The target was the bacterial ribonuclease VapC, a member of a family of RNA-cleaving toxins. The site lay along a target helix rich in charged residues and extended into a neighboring hydrophobic patch bordered by loops. The binder was a 79-residue minibinder. All structures and binding effects described here were computed, and none was tested by experiment.

Target sequence: MSTGYMLDTSICIEILRGRSAALNARLRSEHEPLHVSTVVVMELAVGPSKLADSRRAERLESFLARLDILAFDEDAARHTAAIRADLERRGRPIGPYDYQIAGHARSRGLTVVTRNTGEFERVAGLRVEDWSDVGKGVHE

Starting binder sequence: MRELTDEEEAEYYRLEREFAKAWPRPRIDPDEILGTPYENFLRMRRRVLSSTDPEVLSSARLREALARLEAFFAEVEAR

Co-folded model of the target and the binder:
């Protein structure tokens, strides 16, 4: 109970596609609240907003209603800055929203759940998991 | 069950969000989100009715939210 999970945008998209049996099974087995940053909410909302697609917008709201949405705050911003400085110094940058998601998760002591483990694993002091397609690495 | 009109679908999602927020411990089951409204409803209803969780069993809020969904589909079917 000293840890929990924050979903990144990639895993949320995969949930909304509904095509990964491994991800679906893992979600059904998780009984603690799952978290998303308001950064992820922003990223997910772009598509429905651009297309005026009411069904897609409603499904997004249905999905978000099941999550604990965490506002990106000052502590998250300070962690983000430290992560960015460290990774830029090491020549291993990640995406700008990925910095924020990582900083937010680390500031709250949460494990990031993502399909992009290679990027998030660069972040010192951050636990990272991929709940989707457990067989993918075998067939590269 | 027949396809919902756009207005009925909007009302379904309003009721469904109230149901989702009524859970004492929210969790995600994609099968309750990604199907047709009626398929999603049947799965949500089954999960409530089959639960042994004391917090679920004692939640008036959750049962009221489920009852509103049941009434909604009863009205759709009666038309």
């Amino acid at each position: 109970m000293s840890t929990g999970y924050m979903l990144d945008t990639s895993i949320c998209i995969e949930i909304l596609r509904g095509r990964s049996a491994a991800l679906n099974a893992r979600l059904r087995s998780e009984h603690e609240p799952l978290h998303v940053s308001t950064v992820v909410v922003m990223e997910l909302a772009v598509g429905p907003s651009k297309l005026a697609d009411s069904r897609r917008a409603e499904r997004l709201e249905s999905f978000l209603a099941r999550l604990d949405i965490l506002a990106f705050d000052e502590d998250a911003a300070r962690h983000t800055a430290a992560i960015r400085a460290d990774l830029e110094r090491r020549g291993r940058p990640i995406g700008p929203y990925d910095y924020q998601i990582a900083g937010h998760a680390r500031s709250r002591g949460l494990t990031v759940v993502t399909r992009n483990t290679g990027e998030f694993e660069r972040v010192a002091g951050l636990r990272v998991e991929d709940w989707s397609d457990v067989g993918k690495g075998v067939h590269e | 069950m027949r396809e919902l009109t756009d207005e009925e679908e909007a009302e379904y999602y309003r009721l469904e969000r109230e149901f989702a927020k009524a859970w004492p411990r929210p969790r995600i089951d994609p099968d309750e989100i990604l199907g047709t409204p009626y398929e999603n409803f049947l799965r949500m209803r089954r999960r409530v009715l089959s639960s042994t969780d004391p917090e679920v069993l004692s939640s008036a809020r959750l049962r009221e939210a489920l009852a509103r969904l049941e009434a909604f589909f009863a009205e759709v079917e009666a038309r």

In the starting model, the binder's first helix ran along the charged target helix. Binder E9 formed a salt bridge with target R55, binder Y13 and R17 engaged target E58, and binder E16 reached target S62 and R66. The following binder loop placed I28, P30, I33 and L34 against a patch that included target L16, L27, F63 and L67, while binder D29 and D31 paired with target R28.

The first candidate carried Y13K/E16S in the first helix, and its predicted binding was much weaker than that of the start. The tyrosine ring had rested on target E58, whereas the lysine only grazed target E61. The glutamate had hydrogen-bonded to target S62 and formed a salt bridge with target R66; the short, neutral serine offered just a hydrogen bond to that arginine. Salt bridges from binder E9 and R17 also disappeared, suggesting a looser helix, although either mutation could have been responsible. The starting design was kept.

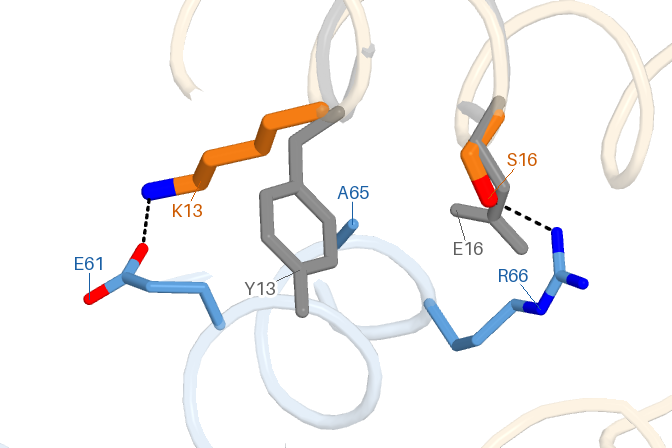
Y13K/E16S near target E61, A65 and R66, with the old binder laid onto the new pose, old side chains in gray, new ones in orange and target residues in blue. Dashes in these pictures mark polar contacts in a single prediction; the description keeps to bonds found in a majority of the models.

R27H/I33Q, in the binder loop, came out behind the starting design in the prediction. The histidine made a backbone-to-backbone hydrogen bond with target R66, where the arginine had made only faint contact. The glutamine bonded to the backbone of target I15 but gave up the isoleucine's packing against target F63 and R66. Binder I28 also lost target F63, and binder D29 lost target R28. The new polar contacts probably did not repay the lost hydrophobic burial, and the pair was dropped.

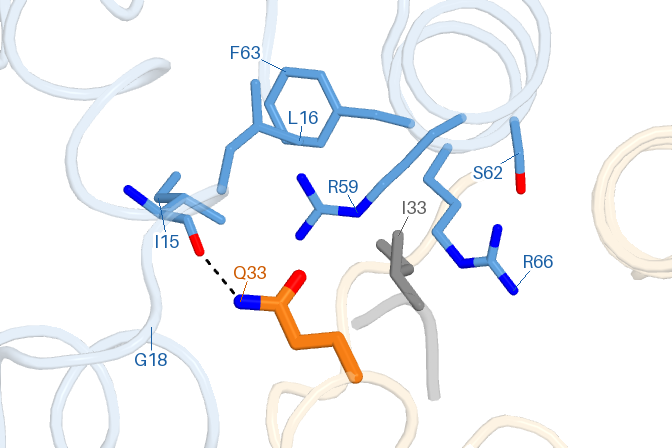
I33Q with target I15, L16, G18, R59, S62, F63 and R66.

E16W alone was expected to reduce affinity sharply. The glutamate's hydrogen bond to target S62 and salt bridge to target R66 gave way to a tryptophan that merely brushed the serine. Binder E32 picked up a salt bridge to target R66, but binder I33 lost its packing there and binder E9 lost its bridge to target R55. A bulky, neutral ring appeared to be a poor substitute for a carboxylate between these polar partners, so binder E16 stayed.

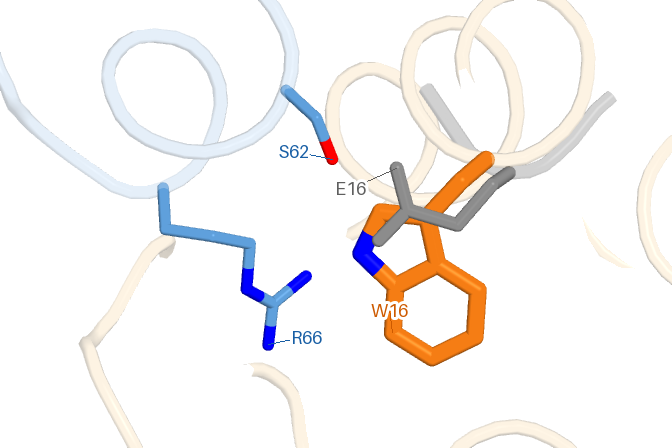
E16W beside target S62 and R66.

K21L, further along the first helix, gave a better predicted binder than the start. Both side chains lay against target A65, and leucine plausibly suited that small nonpolar surface better than a flexible, charged lysine. Earlier in the helix, binder E9 gained packing against target R55, and binder Y13 against target R55 and R59. The gain came despite the loss of salt bridges from binder R17 to target E58 and from binder D29 to target R28. This candidate became the best design so far.

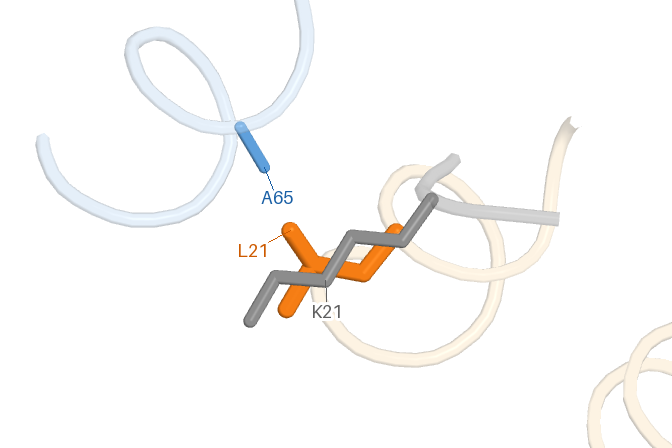
K21L next to target A65.

With Y13R/R14E added to the K21L design, the predicted effect was strongly negative. Binder Y13 had spread across target R55, E58 and R59; the arginine retained only the packing on target E58 and added a hydrogen bond to target S62. Reversing the charge at binder position 14 removed the salt bridge it had been making to target E58. The binder shifted, bringing its E9 close to that same acidic residue. Lost aromatic packing and poorer charge matching were both plausible causes, and neither mutation was retained.

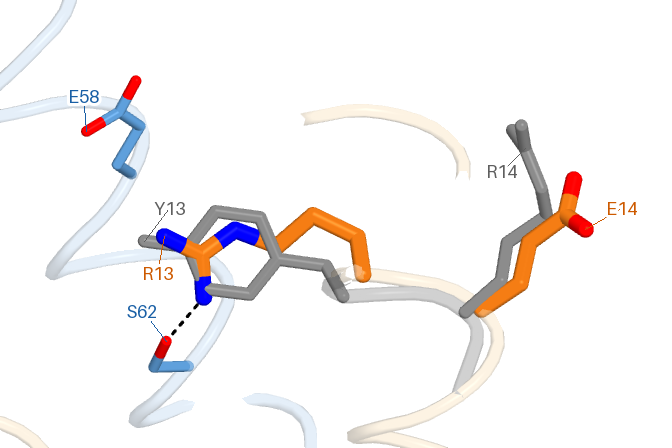
Y13R/R14E with target E58 and S62, the old binder laid onto the new pose.

F19Y/D29I changed the first helix and the loop together, and predicted binding was stronger than with K21L alone. Neither old side chain had a steady target contact in that design, and each replacement only skimmed target R66. The clearer change was at binder R27, which now packed against and hydrogen-bonded to target H31 and gained a backbone hydrogen bond to target R66. Binder A20 lost its packing on that arginine. The benefit may therefore have been indirect, through a better-seated loop, and could not be assigned to either mutation. The best design so far now carried F19Y/K21L/D29I.

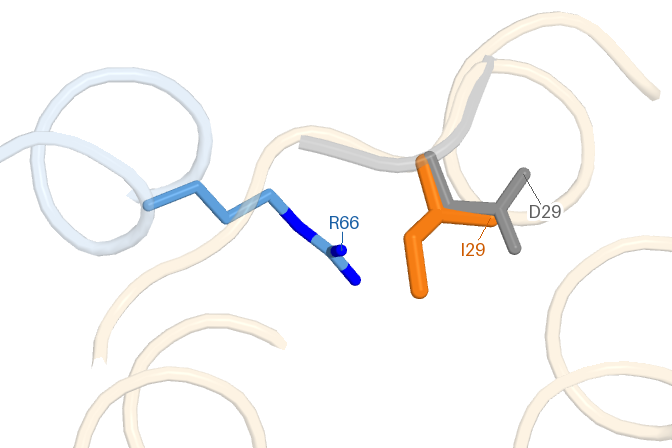
D29I near target R66.

D31E, in the loop, left predicted binding essentially unchanged. Both acids formed a salt bridge with target R28, and the longer glutamate also lay against it. The shared charge seemed to matter more than the extra reach, and binder D31 was retained.

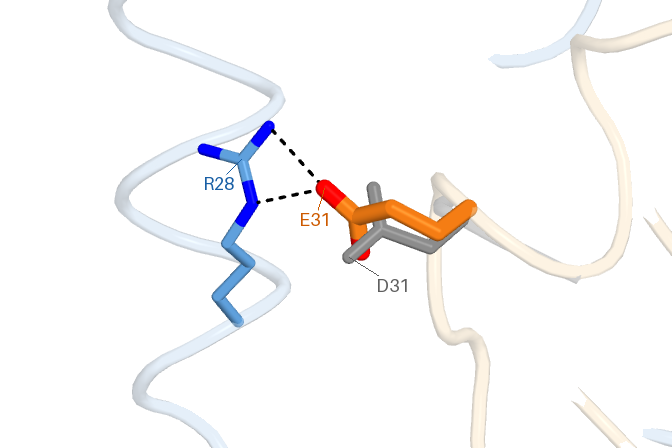
D31E beside target R28.

The candidate with Y13D/E16D was a poorer predicted binder than the best design so far. Aspartate at binder position 16 preserved the bonds to target S62 and R66. At position 13, aspartate still touched target E58 and made a backbone hydrogen bond to target S62, but lacked the ring's packing against target R59 and S62. The salt bridges from binder R14 to target E58 and from binder E32 to target R66 were lost too. A small acid next to target E58 was a likely liability, though the shorter side chain at position 16 may have contributed. Both mutations were set aside.

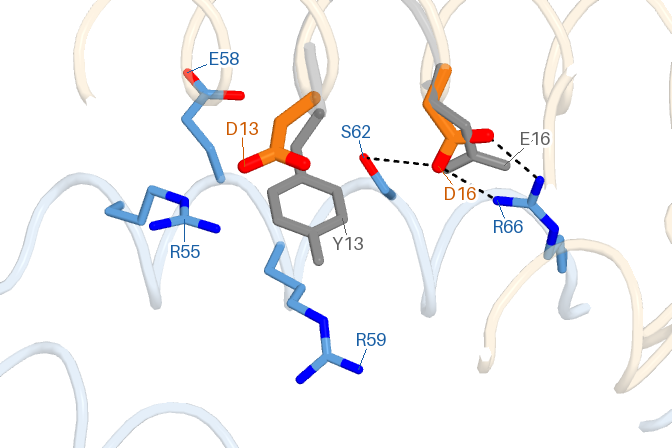
Y13D/E16D with target R55, E58, R59, S62 and R66.

I28L came out about level in the prediction. This loop isoleucine sat among target I15, L27, F63, R66 and L67, and leucine kept those contacts while also reaching target L34. The largely hydrophobic patch apparently accepted either shape of an equally sized aliphatic side chain. The design kept isoleucine.

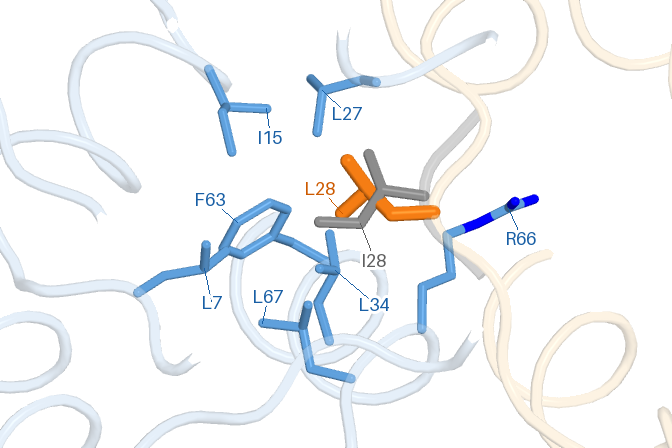
I28L among target L7, I15, L27, L34, F63, R66 and L67.

For R17K, in the first helix, the predicted effect was neutral. Lysine lay against target E61 and S62 as arginine had, and added a salt bridge to target E61. Surface salt bridges often yield little because water already solvates both charges well, which may have been the case here. The mutation was not adopted.

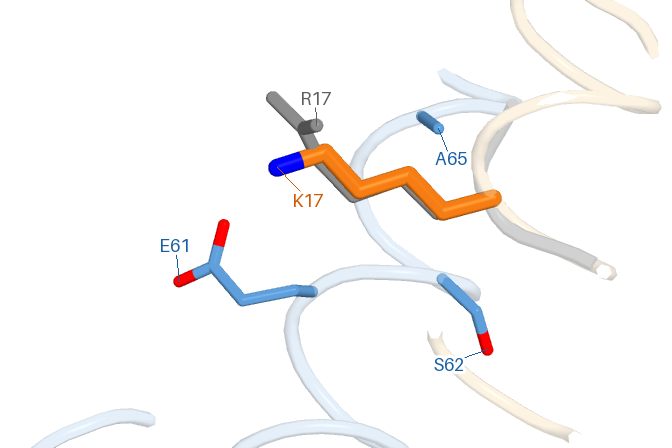
R17K with target E61, S62 and A65.

A10R/R25Y was expected to reduce affinity. In the helix, the new arginine packed against target S54 and R55, which alanine had scarcely reached. In the loop, binder R25 had formed a salt bridge with target E32 and rested on target P33, whereas tyrosine kept only a slight contact with the proline. Losing that charge pair, or placing a positive charge beside target R55, could have outweighed the added packing. The best design so far stood.

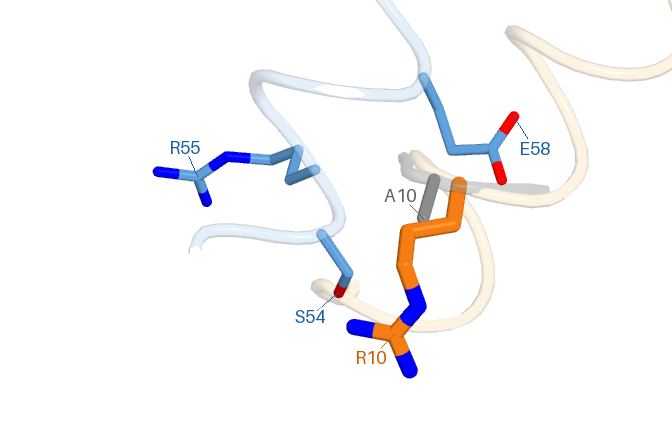
A10R near target S54, R55 and E58.

Y13K/E16Q came out far behind in the prediction and was discarded. It removed the ring that covered target E58, R59 and S62, together with the charge that paired with target R66. The binder could no longer be placed reliably, so there were no new contacts to interpret. The result was consistent with the earlier losses at these helix positions.

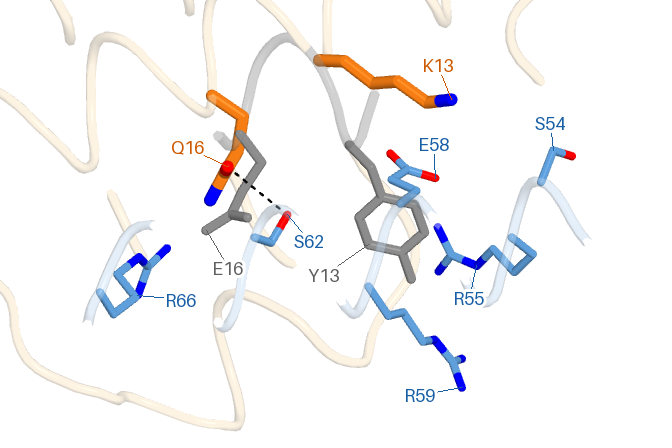
Y13K/E16Q with target S54, R55, E58, R59, S62 and R66.

With the loop mutations R25Y/E32L, predicted binding was much weaker. The tyrosine made no steady target contact, giving up the arginine's hold on target E32 and P33. The binder's own E32 had formed a salt bridge with target R66, which leucine hardly reached. Binder R27 also lost a backbone hydrogen bond to that arginine. Removing complementary charges from the loop was a likely cause, and relief of a like-charge approach between binder R47 and target R66 did not compensate. The pair was rejected.

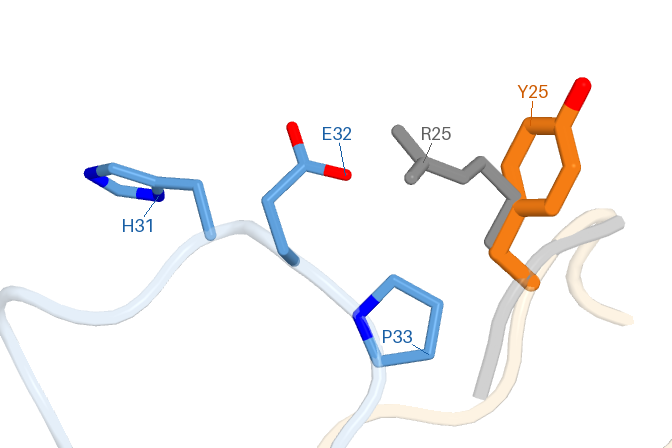
R25Y near target H31, E32 and P33.

Y13R/I28L produced a far poorer predicted binder and was not kept. Its position on the target was too uncertain to show what became of the old helix and loop contacts. Because I28L alone had been neutral in the same background, suspicion fell on Y13R, which replaced a broad aromatic surface with a positive charge close to target R59.

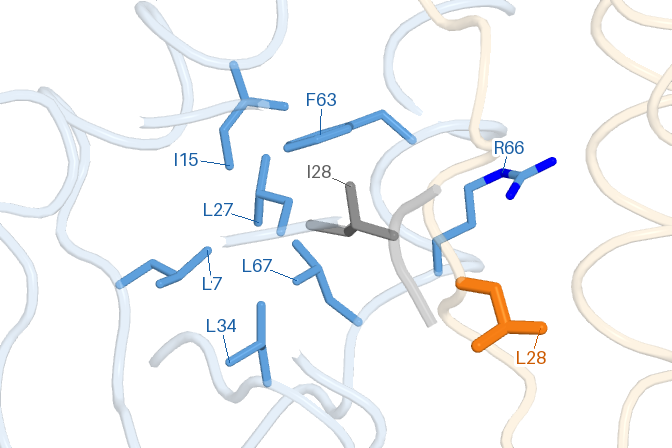
I28L, with the variant laid onto the earlier design's pose, among target L7, I15, L27, L34, F63, R66 and L67.

R14E/P26L had a strongly negative predicted effect, and the model gave no dependable placement of the binder. In the helix, binder R14 had paired with target E58, which a glutamate would tend to repel. In the loop, binder P26 had nestled against target P33, R66, L67 and D68, and its ring may also have stiffened the backbone. The contributions could not be separated, and both original residues stayed.

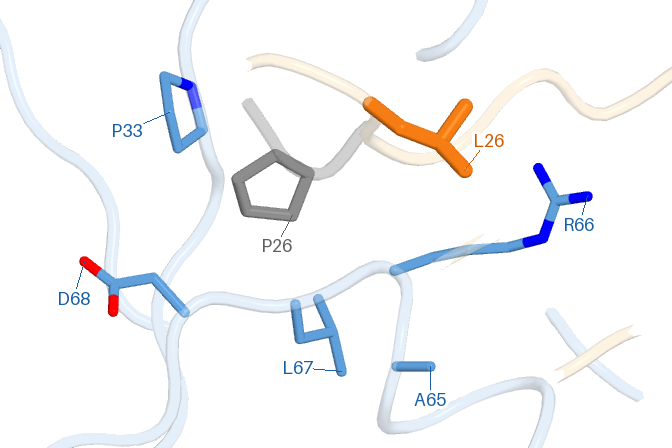
P26L, with the variant laid onto the earlier design's pose, near target P33, A65, R66, L67 and D68.

D6Y, early in the first helix, made no appreciable difference to predicted affinity. The aspartate's salt bridge to target R55 was exchanged for a hydrogen bond to target D53 and packing against both residues. This looked like an even trade, and the aspartate was kept.

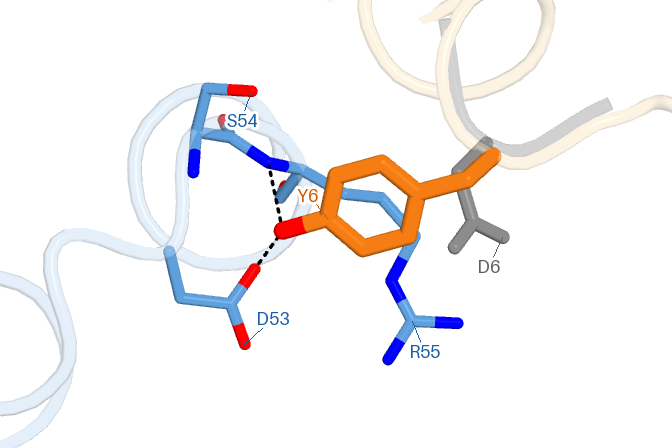
D6Y with target D53, S54 and R55.

R14S/I28V was expected to reduce affinity greatly. Serine in the helix barely reached target E58, losing the arginine's salt bridge and packing. Valine in the loop, just one carbon smaller than isoleucine, lost the close fit in the hydrophobic patch and only brushed target L27, E30 and R66. Binder R25 lost its bridge to target E32, and binder R27 its hydrogen bonds to target E30 and H31. Shortening both side chains seemed to unsettle the loop despite small gains elsewhere, though neither mutation was tested alone. The candidate was dropped.

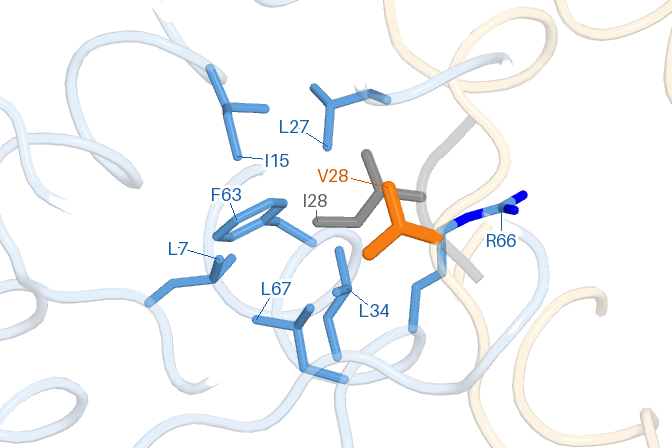
I28V among target L7, I15, L27, L34, F63, R66 and L67.

The best design overall carried F19Y/K21L/D29I. Its predicted binding was much stronger than that of the start, and its interface was modeled with confidence.

Final binder sequence: MRELTDEEEAEYYRLEREYALAWPRPRIIPDEILGTPYENFLRMRRRVLSSTDPEVLSSARLREALARLEAFFAEVEAR

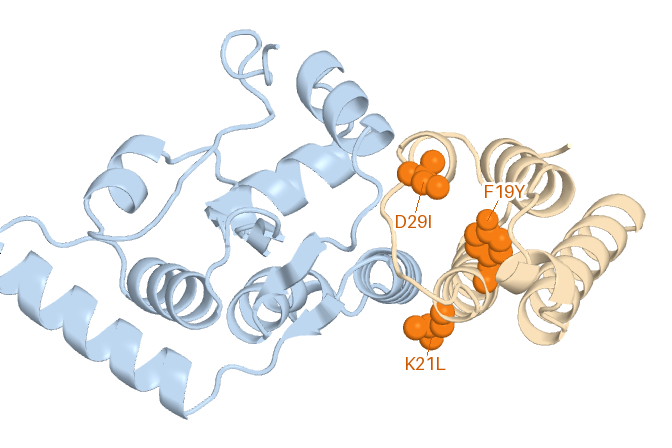
The whole final complex, with the target in pale blue, the binder in pale orange and the side chains of F19Y/K21L/D29I as orange spheres.

Along the target's charged helix, the predictions favored an aromatic side chain at binder position 13 lying across target E58, R59 and S62, a positive one at 14 facing target E58, an acid at 16 between target S62 and R66, and leucine over lysine at 21 against target A65. In the binder loop, they favored isoleucine or leucine at 28 to fill the patch around target L27 and F63. Around it, binder R25, D31 and E32 matched the charges of target E32, R28 and R66, respectively, while binder P26, R27 and I33 added packing. Binder Y19 and I29 were favored as a pair despite little direct contact.

Conservative swaps at binder positions 17 and 31, and tyrosine at 6, were tolerated without predicted gain. The clearest single change to avoid was tryptophan in place of the acid at 16. On the less direct evidence of paired mutations, the predictions also argued against putting a charge at binder position 13, removing the charges at 14, 25 or 32, shrinking the side chain at 28, or replacing P26, R27 or I33.